# A minibinder for the Acinetobacter DUF1871 domain-containing protein

Target: MPRDTNDNLAQHPIVYELRQILLNNWDPIGISDIKNMADEYDSYLHDLLILAESTNTQIEDYRDELICIERDFMGLDADIKQCTQAAILIHALALKYQV

Starting binder: QIISEFVEIIEKLIENLKNGGDGKGYRPALREIVKFTKENKDGDEEYAKISEEMLQEFIKIYREARKQ

Modelled complex:
Amino acid sequence: MPRDTNDNLAQHPIVYELRQILLNNWDPIGISDIKNMADEYDSYLHDLLILAESTNTQIEDYRDELICIERDFMGLDADIKQCTQAAILIHALALKYQV
Amino acid sequence: QIISEFVEIIEKLIENLKNGGDGKGYRPALREIVKFTKENKDGDEEYAKISEEMLQEFIKIYREARKQ
Repeated sequence: MPRDTNDNLAQHPIVYELRQILLNNWDPIGISDIKNMADEYDSYLHDLLILAESTNTQIEDYRDELICIERDFMGLDADIKQCTQAAILIHALALKYQV
Repeated sequence: QIISEFVEIIEKLIENLKNGGDGKGYRPALREIVKFTKENKDGDEEYAKISEEMLQEFIKIYREARKQ
């Protein structure tokens, strides 16, 4: 999960941007505009950040993780198109911070 | 008719909580209730108000169950 620096990971800007992607571009429950629900997807950030640490992680890896979350942790029929759209943004976010 | 569907969803979630269910039923139920409320948000004013009130009560129950 953590980056390799002495930085506090909880305050790393990638965390903030990833949360926004999950809320604005994924949001399988539809709660992004409901106050007091903005932390609903925070428990999934850790595993996505681990994926983002590797330069070898592909869009399909993010997509498959999001599908797994919807099916195995939420009990939903995964929306593959939505998971793919979010995965594209997460992949671009990870590359941005890997400079 | 619509209120009956909403009540059925809430009762199913409550039954899940009472039986110590695995929690997977909470999120599908929440999604359906949120979808229902959004579909009625721009409709009849009384209907939209009832939908929103029931959504807030459901969220309260849902978040309490999630702490488990």

All structures and binding outcomes here are computed from models of the complex, not measured.

## Binder helices 2 and 3

In the starting design, our first reference, binder Arg31 packs against target Ile29 and Leu76, and binder Val34 against target Gly30. Does the R31Y, V34K mutant still hold onto the target as well in the model?

Prediction: No, it holds on far less well, and no reliable bound arrangement emerges. A rigid ring or a long, charged lysine may fit these loop contacts poorly, but their effects cannot be separated.

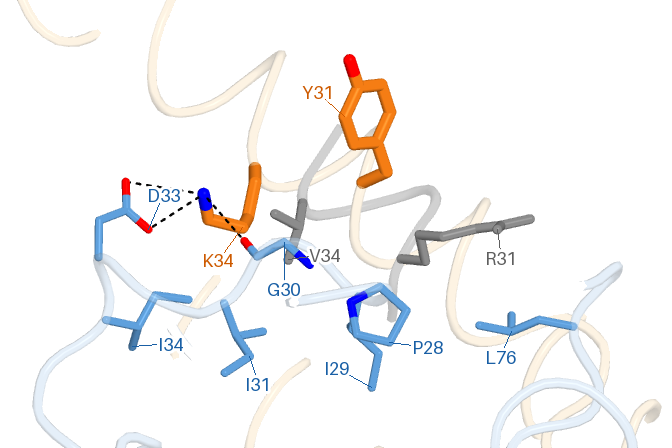
V34K and R31Y near target Ile29, Gly30 and Leu76, with old side chains gray, new ones orange and target residues blue, as in every close-up. Each close-up shows one of several predicted models, with close polar atoms joined by dashes; only those that persist from model to model count as bonds in the text.

R31W alters the same contact with target Ile29 and Leu76, while R63N replaces an arginine that touches target Met37 and forms salt bridges with Asp39 and Glu40. Can I order this mutant without worrying about its predicted binding?

Prediction: No, binding likely drops. Its placement is uncertain, so tryptophan's bulk and the loss of positive charge are only possible explanations.

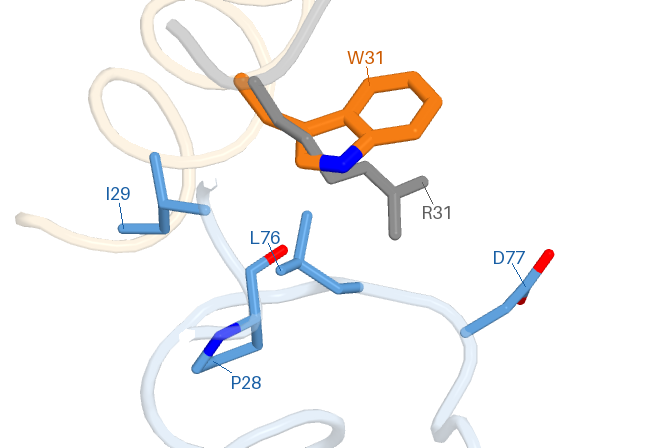
R31W beside target Pro28, Ile29 and Leu76.

Binder Arg27 packs against target Ile29 and Met74 and hydrogen-bonds to the Phe73 backbone, while binder Arg63 meets target Met37, Asp39 and Glu40. If R27L and R63L were adopted, would they be worth keeping for modelled binding?

Prediction: Yes, binding improves, and this mutant becomes the reference. Leu27 keeps the packing without the hydrogen bond, and Leu63 only grazes target Asn36. Binder Pro28 now reaches target Gly75, binder Leu30 reaches target Met37, and binder Arg66 adds a salt bridge to target Asp39. Leucine plausibly suits the greasy Ile29 and Met74 patch, though either mutation could drive the gain.

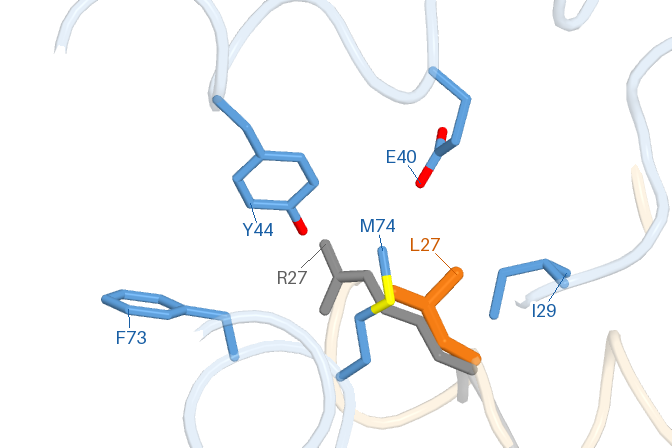
R27L beside target Ile29, Phe73 and Met74.

Binder Leu27 rests on target Ile29 and Met74, and binder Arg66 pairs with target Asp39 and Glu40. Any predicted binding penalty from L27Q with R66L?

Prediction: Yes, a large one, and the model cannot place the binder with confidence. Putting a polar group on an oily patch and an oily group beside acids may hurt at both sites.

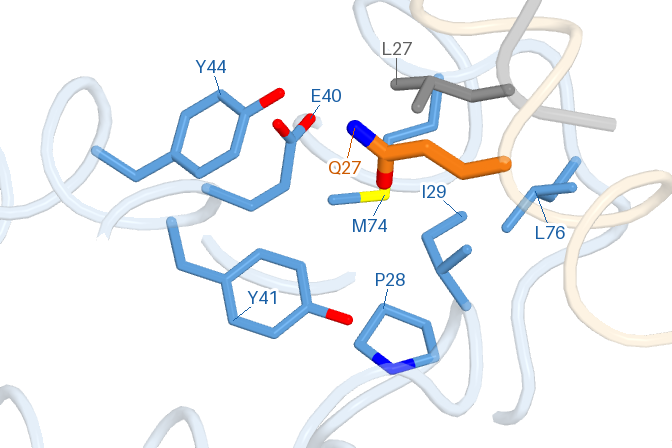
L27Q, laid onto the reference's pose, near target Ile29 and Met74.

## Contacts along the target's loops

Binder Pro28 lies against target Gly75 and Leu76, and binder Ile59 against target Ile34 and Met37. Is the P28I, I59F mutant expected to hold on as well as the reference?

Prediction: No, it holds on much less well, with no dependable docking. Both replacements are larger and may crowd the loops.

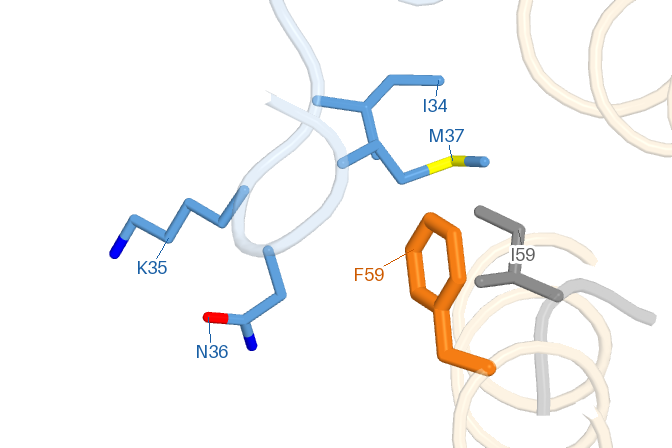
I59F near target Ile34, Asn36 and Met37.

Binder Arg31 covers target Ile29 and Leu76, whereas binder Leu63 only brushes target Asn36. Can I order R31F with L63Y and expect binding to survive?

Prediction: No, binding likely drops sharply, and the complex is too uncertain to read. A hydrophobic neighbor does not guarantee room for an aromatic ring, which may be the trouble at either position.

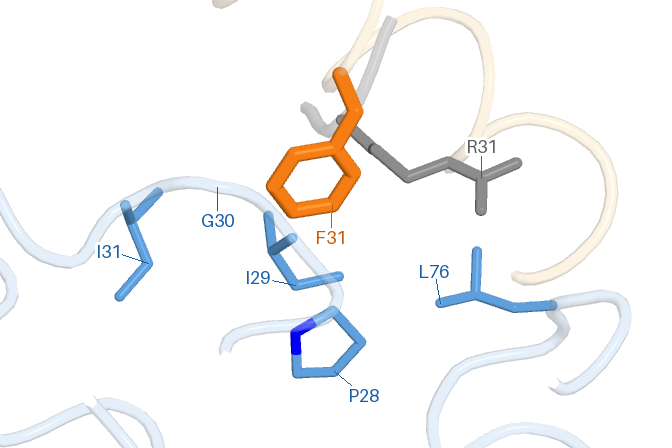
R31F, laid onto the reference's pose, near target Pro28, Ile29 and Leu76.

Binder Lys38 hydrogen-bonds to the target's Gly30 backbone and pairs with Asp33, while binder Arg66 pairs with target Asp39 and Glu40. Would K38R and R66Y be worth adopting for predicted binding?

Prediction: No, binding declines. Arg38 keeps lysine's interactions and also packs on target Gly30, but Tyr66 makes no lasting contact. Binder Leu30 gains target Ile31, and binder Pro28 loses target Gly75. The missing salt bridges are the likeliest cause, since neutral tyrosine cannot balance the acids.

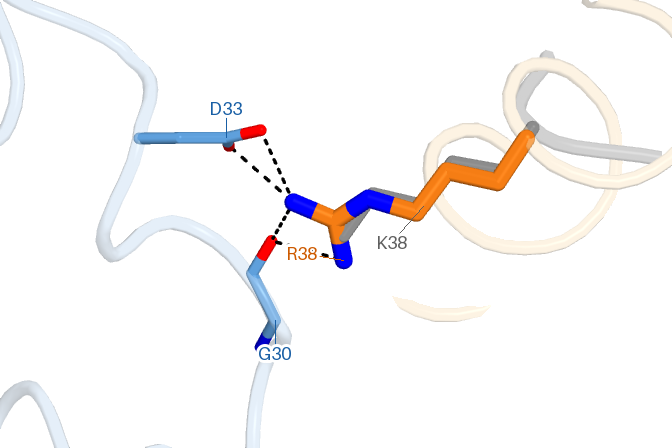
K38R beside target Gly30 and Asp33.

R31N shortens the side chain lying on target Ile29 and Leu76, and L63P replaces the leucine skimming target Asn36. Is there a computed binding penalty?

Prediction: Yes, a heavy one, and no convincing complex forms in the model. Asparagine offers little nonpolar surface, and proline may disrupt helix 3.

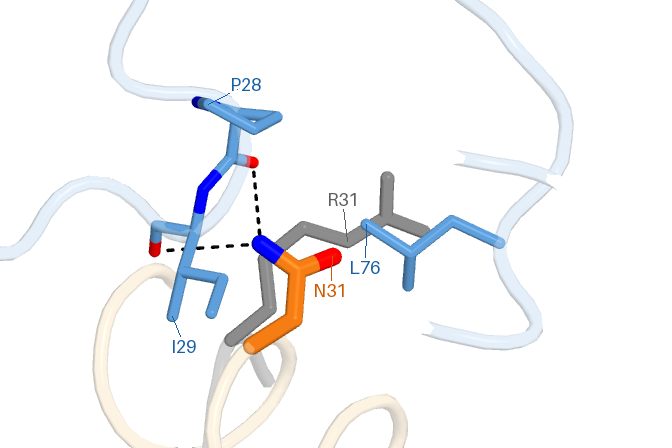
R31N near target Pro28, Ile29 and Leu76.

R31F and V34S change the binder's contacts with target Ile29 and Leu76, and with Gly30, respectively. Does this mutant keep its modelled grip?

Prediction: No, it holds on far less well, and its position is unresolved. Serine may cover target Gly30 less well than valine, although Phe31 is also a suspect, being shared with an earlier mutant that fares badly.

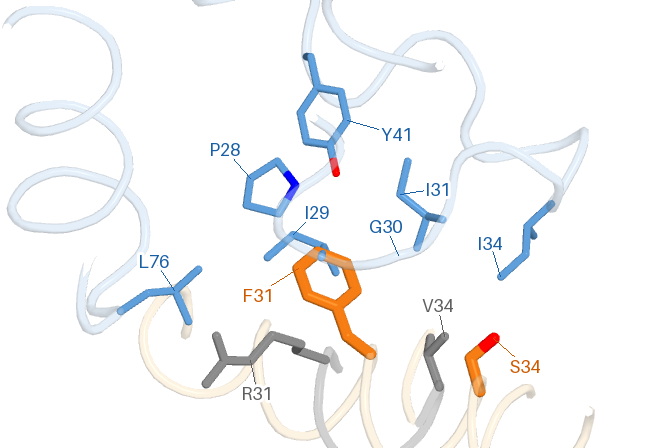
R31F and V34S, laid onto the reference's pose, near target Ile29, Gly30 and Leu76.

## Around the target's Glu40

Binder Ser51 has no stable target contact, while binder Tyr62 packs against target Met37 and Glu40 and hydrogen-bonds to Glu40. Can I order S51A with Y62H without risking predicted binding?

Prediction: No, binding likely drops. Ala51 also stays clear of the target. His62 keeps both interactions with target Glu40 but loses Met37, suggesting that the hydrogen bond is not enough without tyrosine's larger ring.

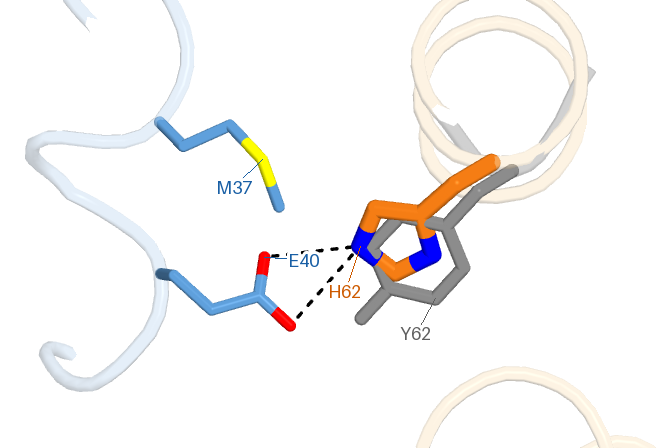
Y62H beside target Met37 and Glu40.

Binder Arg31 leans on target Ile29 and Leu76, and binder Arg66 bridges target Asp39 and Glu40. If R31V and R66Y were adopted, would modelled binding justify keeping them?

Prediction: No, binding declines steeply, and no trustworthy pose remains. Tyr66 again removes the charge facing the acids, and valine may be too short to replace Arg31's packing.

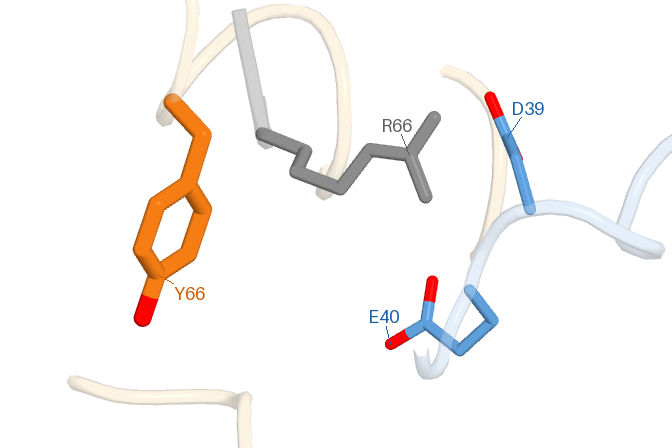
R66Y, laid onto the reference's pose, near target Asp39 and Glu40.

## Around the target's Ile29, Met74 and Leu76

Binder Leu27 touches target Ile29 and Met74, and binder Arg31 touches target Ile29 and Leu76. Any expected binding penalty from L27M with R31K?

Prediction: Yes, a penalty. Both new residues keep those partners, and Lys31 adds a hydrogen bond to the target's Pro28 backbone, while the binder's own Pro28 loses target Gly75. These small shifts do not clearly explain the decline.

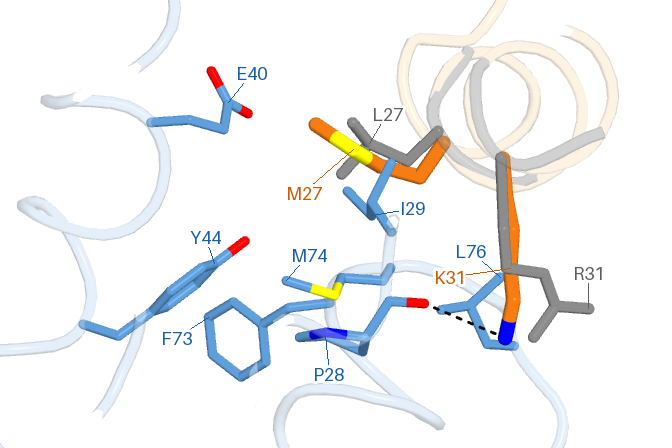
L27M and R31K beside target Pro28, Ile29, Met74 and Leu76.

Binder Pro28 sits on target Gly75 and Leu76, next to binder Arg31 on target Ile29 and Leu76. Does the P28A, R31E mutant hold on as well in the model?

Prediction: No, it holds on much less well and cannot be placed reliably. Alanine gives up proline's ring, and glutamate brings negative charge toward an already acidic target face; either could contribute.

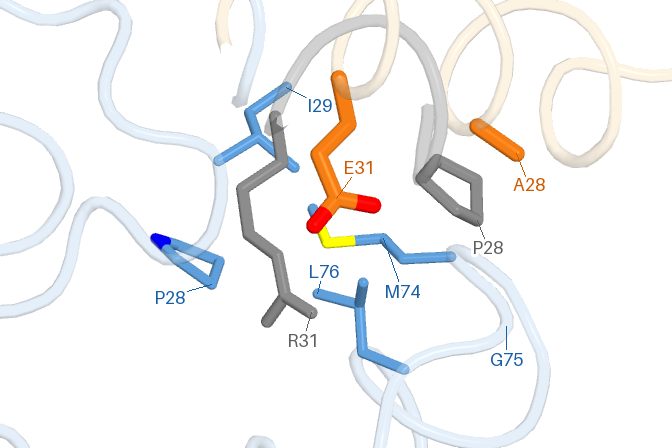
R31E and P28A near target Ile29, Gly75 and Leu76.

Binder Lys24 makes only glancing contact with target Phe73 and Met74, while binder Arg31 packs on target Ile29 and Leu76. Can I order K24L with R31F and expect to keep binding?

Prediction: No, binding likely falls a long way, with no settled pose. Phe31 has now fared badly with different partner mutations, which points toward it without clearing Leu24.

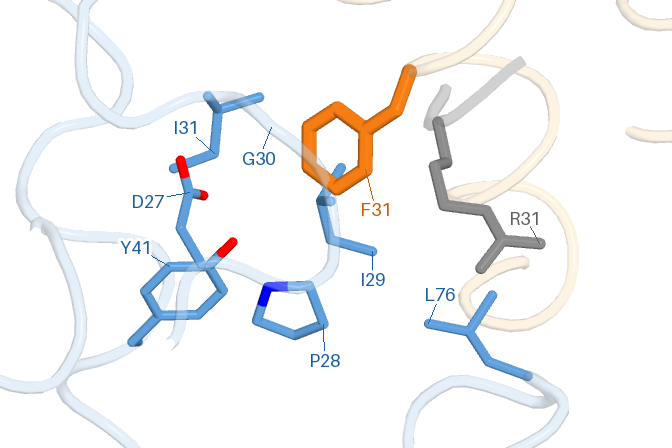
R31F, laid onto the reference's pose, near target Pro28, Ile29 and Leu76.

## Around the target's Ile34 and Met37

Binder Leu55 just reaches target Ile34, and binder Tyr62 packs on target Met37 and Glu40, hydrogen-bonding to the latter. Would L55I and Y62F be worth adopting for computed binding?

Prediction: No, binding declines greatly, and the docking becomes uncertain. Phenylalanine lacks the hydroxyl that bonds to target Glu40, a plausible cause, though isoleucine's branching near the backbone could also disturb helix 3.

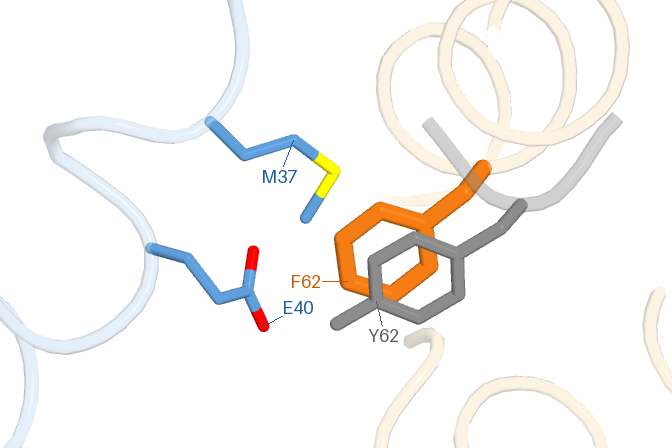
Y62F near target Met37 and Glu40.

Binder Gly23 makes no persistent target contact, and binder Ile59 packs against target Ile34 and Met37. Any predicted binding penalty from G23H with I59V?

Prediction: None; it is a large bonus, and this mutant becomes the reference. His23 stays off the target, and Val59 keeps isoleucine's partners. Binder Lys24 gains a salt bridge to target Glu40 and a hydrogen bond to Tyr44, and binder Leu55 now packs on target Ile34. The smaller valine may let the helices settle closer, or replacing flexible glycine may steady helix 2; neither mutation is tested alone.

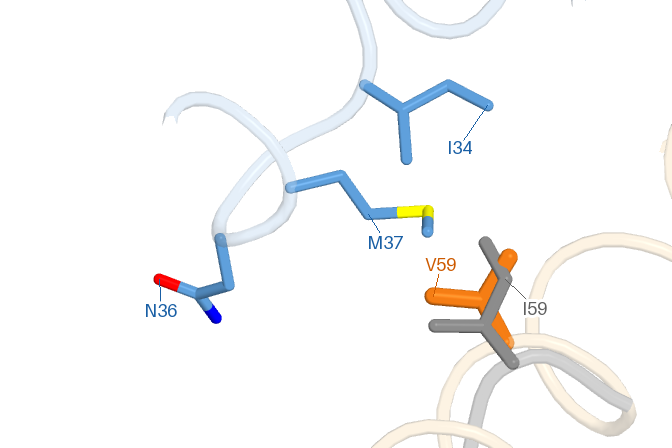
I59V beside target Ile34, Asn36 and Met37.

Binder Leu55 now rests on target Ile34, and binder Arg66 still pairs with target Asp39 and Glu40. Is the L55R, R66Y mutant predicted to hold on as well?

Prediction: No, it holds on far less well, with no credible bound arrangement. A charge beside hydrophobic target Ile34 probably compounds the loss of Arg66's salt bridges.

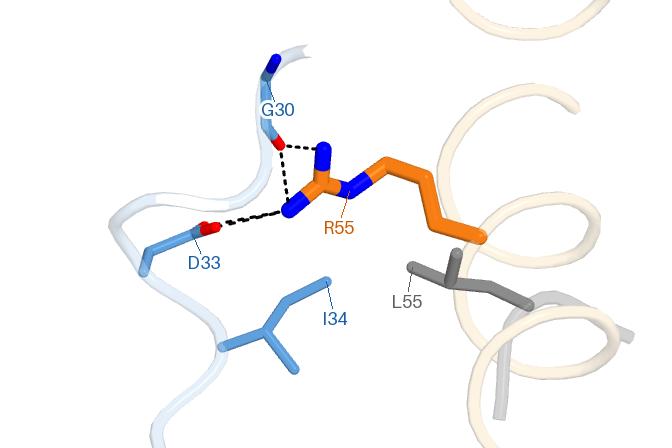
L55R near target Gly30, Asp33 and Ile34.

Binder Leu30 packs against target Ile29, Ile31 and Met37, while binder Tyr62 contacts target Met37 and hydrogen-bonds to Glu40. Can I order L30V with Y62I without worrying about modelled binding?

Prediction: No, binding likely drops severely, and the model finds no firm placement. Valine may fall short of the hydrophobic cluster, and isoleucine offers neither tyrosine's ring nor its hydroxyl.

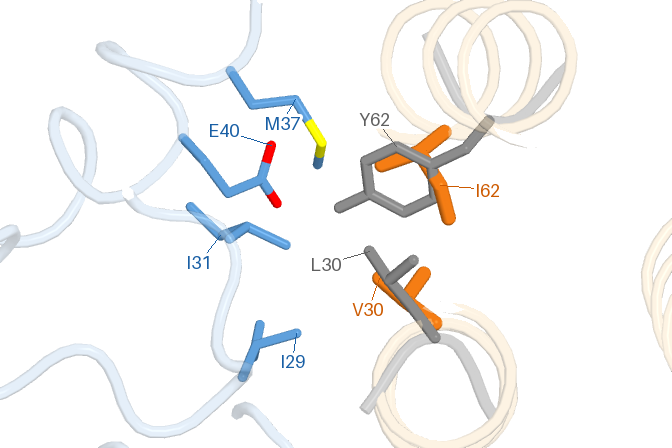
L30V and Y62I near target Ile29, Ile31, Met37 and Glu40.

## What the target wants

The best design carries G23H, R27L, I59V and R63L. It has a confidently modelled interface and is predicted to bind far better than the start.

Final binder: QIISEFVEIIEKLIENLKNGGDHKGYLPALREIVKFTKENKDGDEEYAKISEEMLQEFVKIYLEARKQ

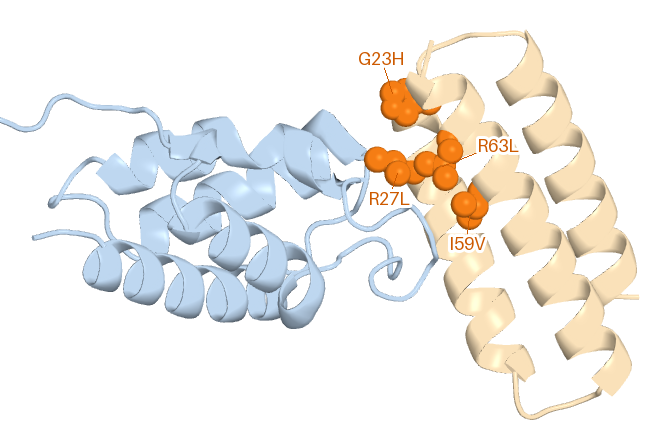
The final complex, with the target pale blue, the binder pale orange and side chains that differ from the start as orange spheres.

Because mutations come in pairs, preferences at single positions are inferences. The predictions favor a hydrophobic center of modestly sized side chains. On helix 2, binder Leu27 covers target Ile29 and Met74, binder Pro28 meets target Met74, Gly75 and Leu76, binder Leu30 meets target Ile29, Ile31 and Met37, and binder Val34 rests on target Gly30. On helix 3, binder Leu55 and Val59 share target Ile34, and binder Val59 and Leu63 share target Met37.

Around this center, they favor long, positive side chains. Binder Lys24 reaches target Glu40, Ser43 and Tyr44, binder Arg66 pairs with target Asp39 and Glu40, and binder Lys38 bonds to the target's Gly30 backbone. Binder Arg31 packs on target Ile29 and Leu76 while bonding to the target's Pro28 backbone. At binder position 62, they favor tyrosine, which combines packing on target Met37 with a hydrogen bond to Glu40.

The predictions argue against replacing binder Arg31, Tyr62 or Arg66, since every mutant that does so scores a loss in modelled binding. They also discourage aromatic rings at binder positions 31, 59 and 63, proline at 63, and glutamine at 27, lysine or serine at 34, or arginine at 55 in place of the nonpolar residues there.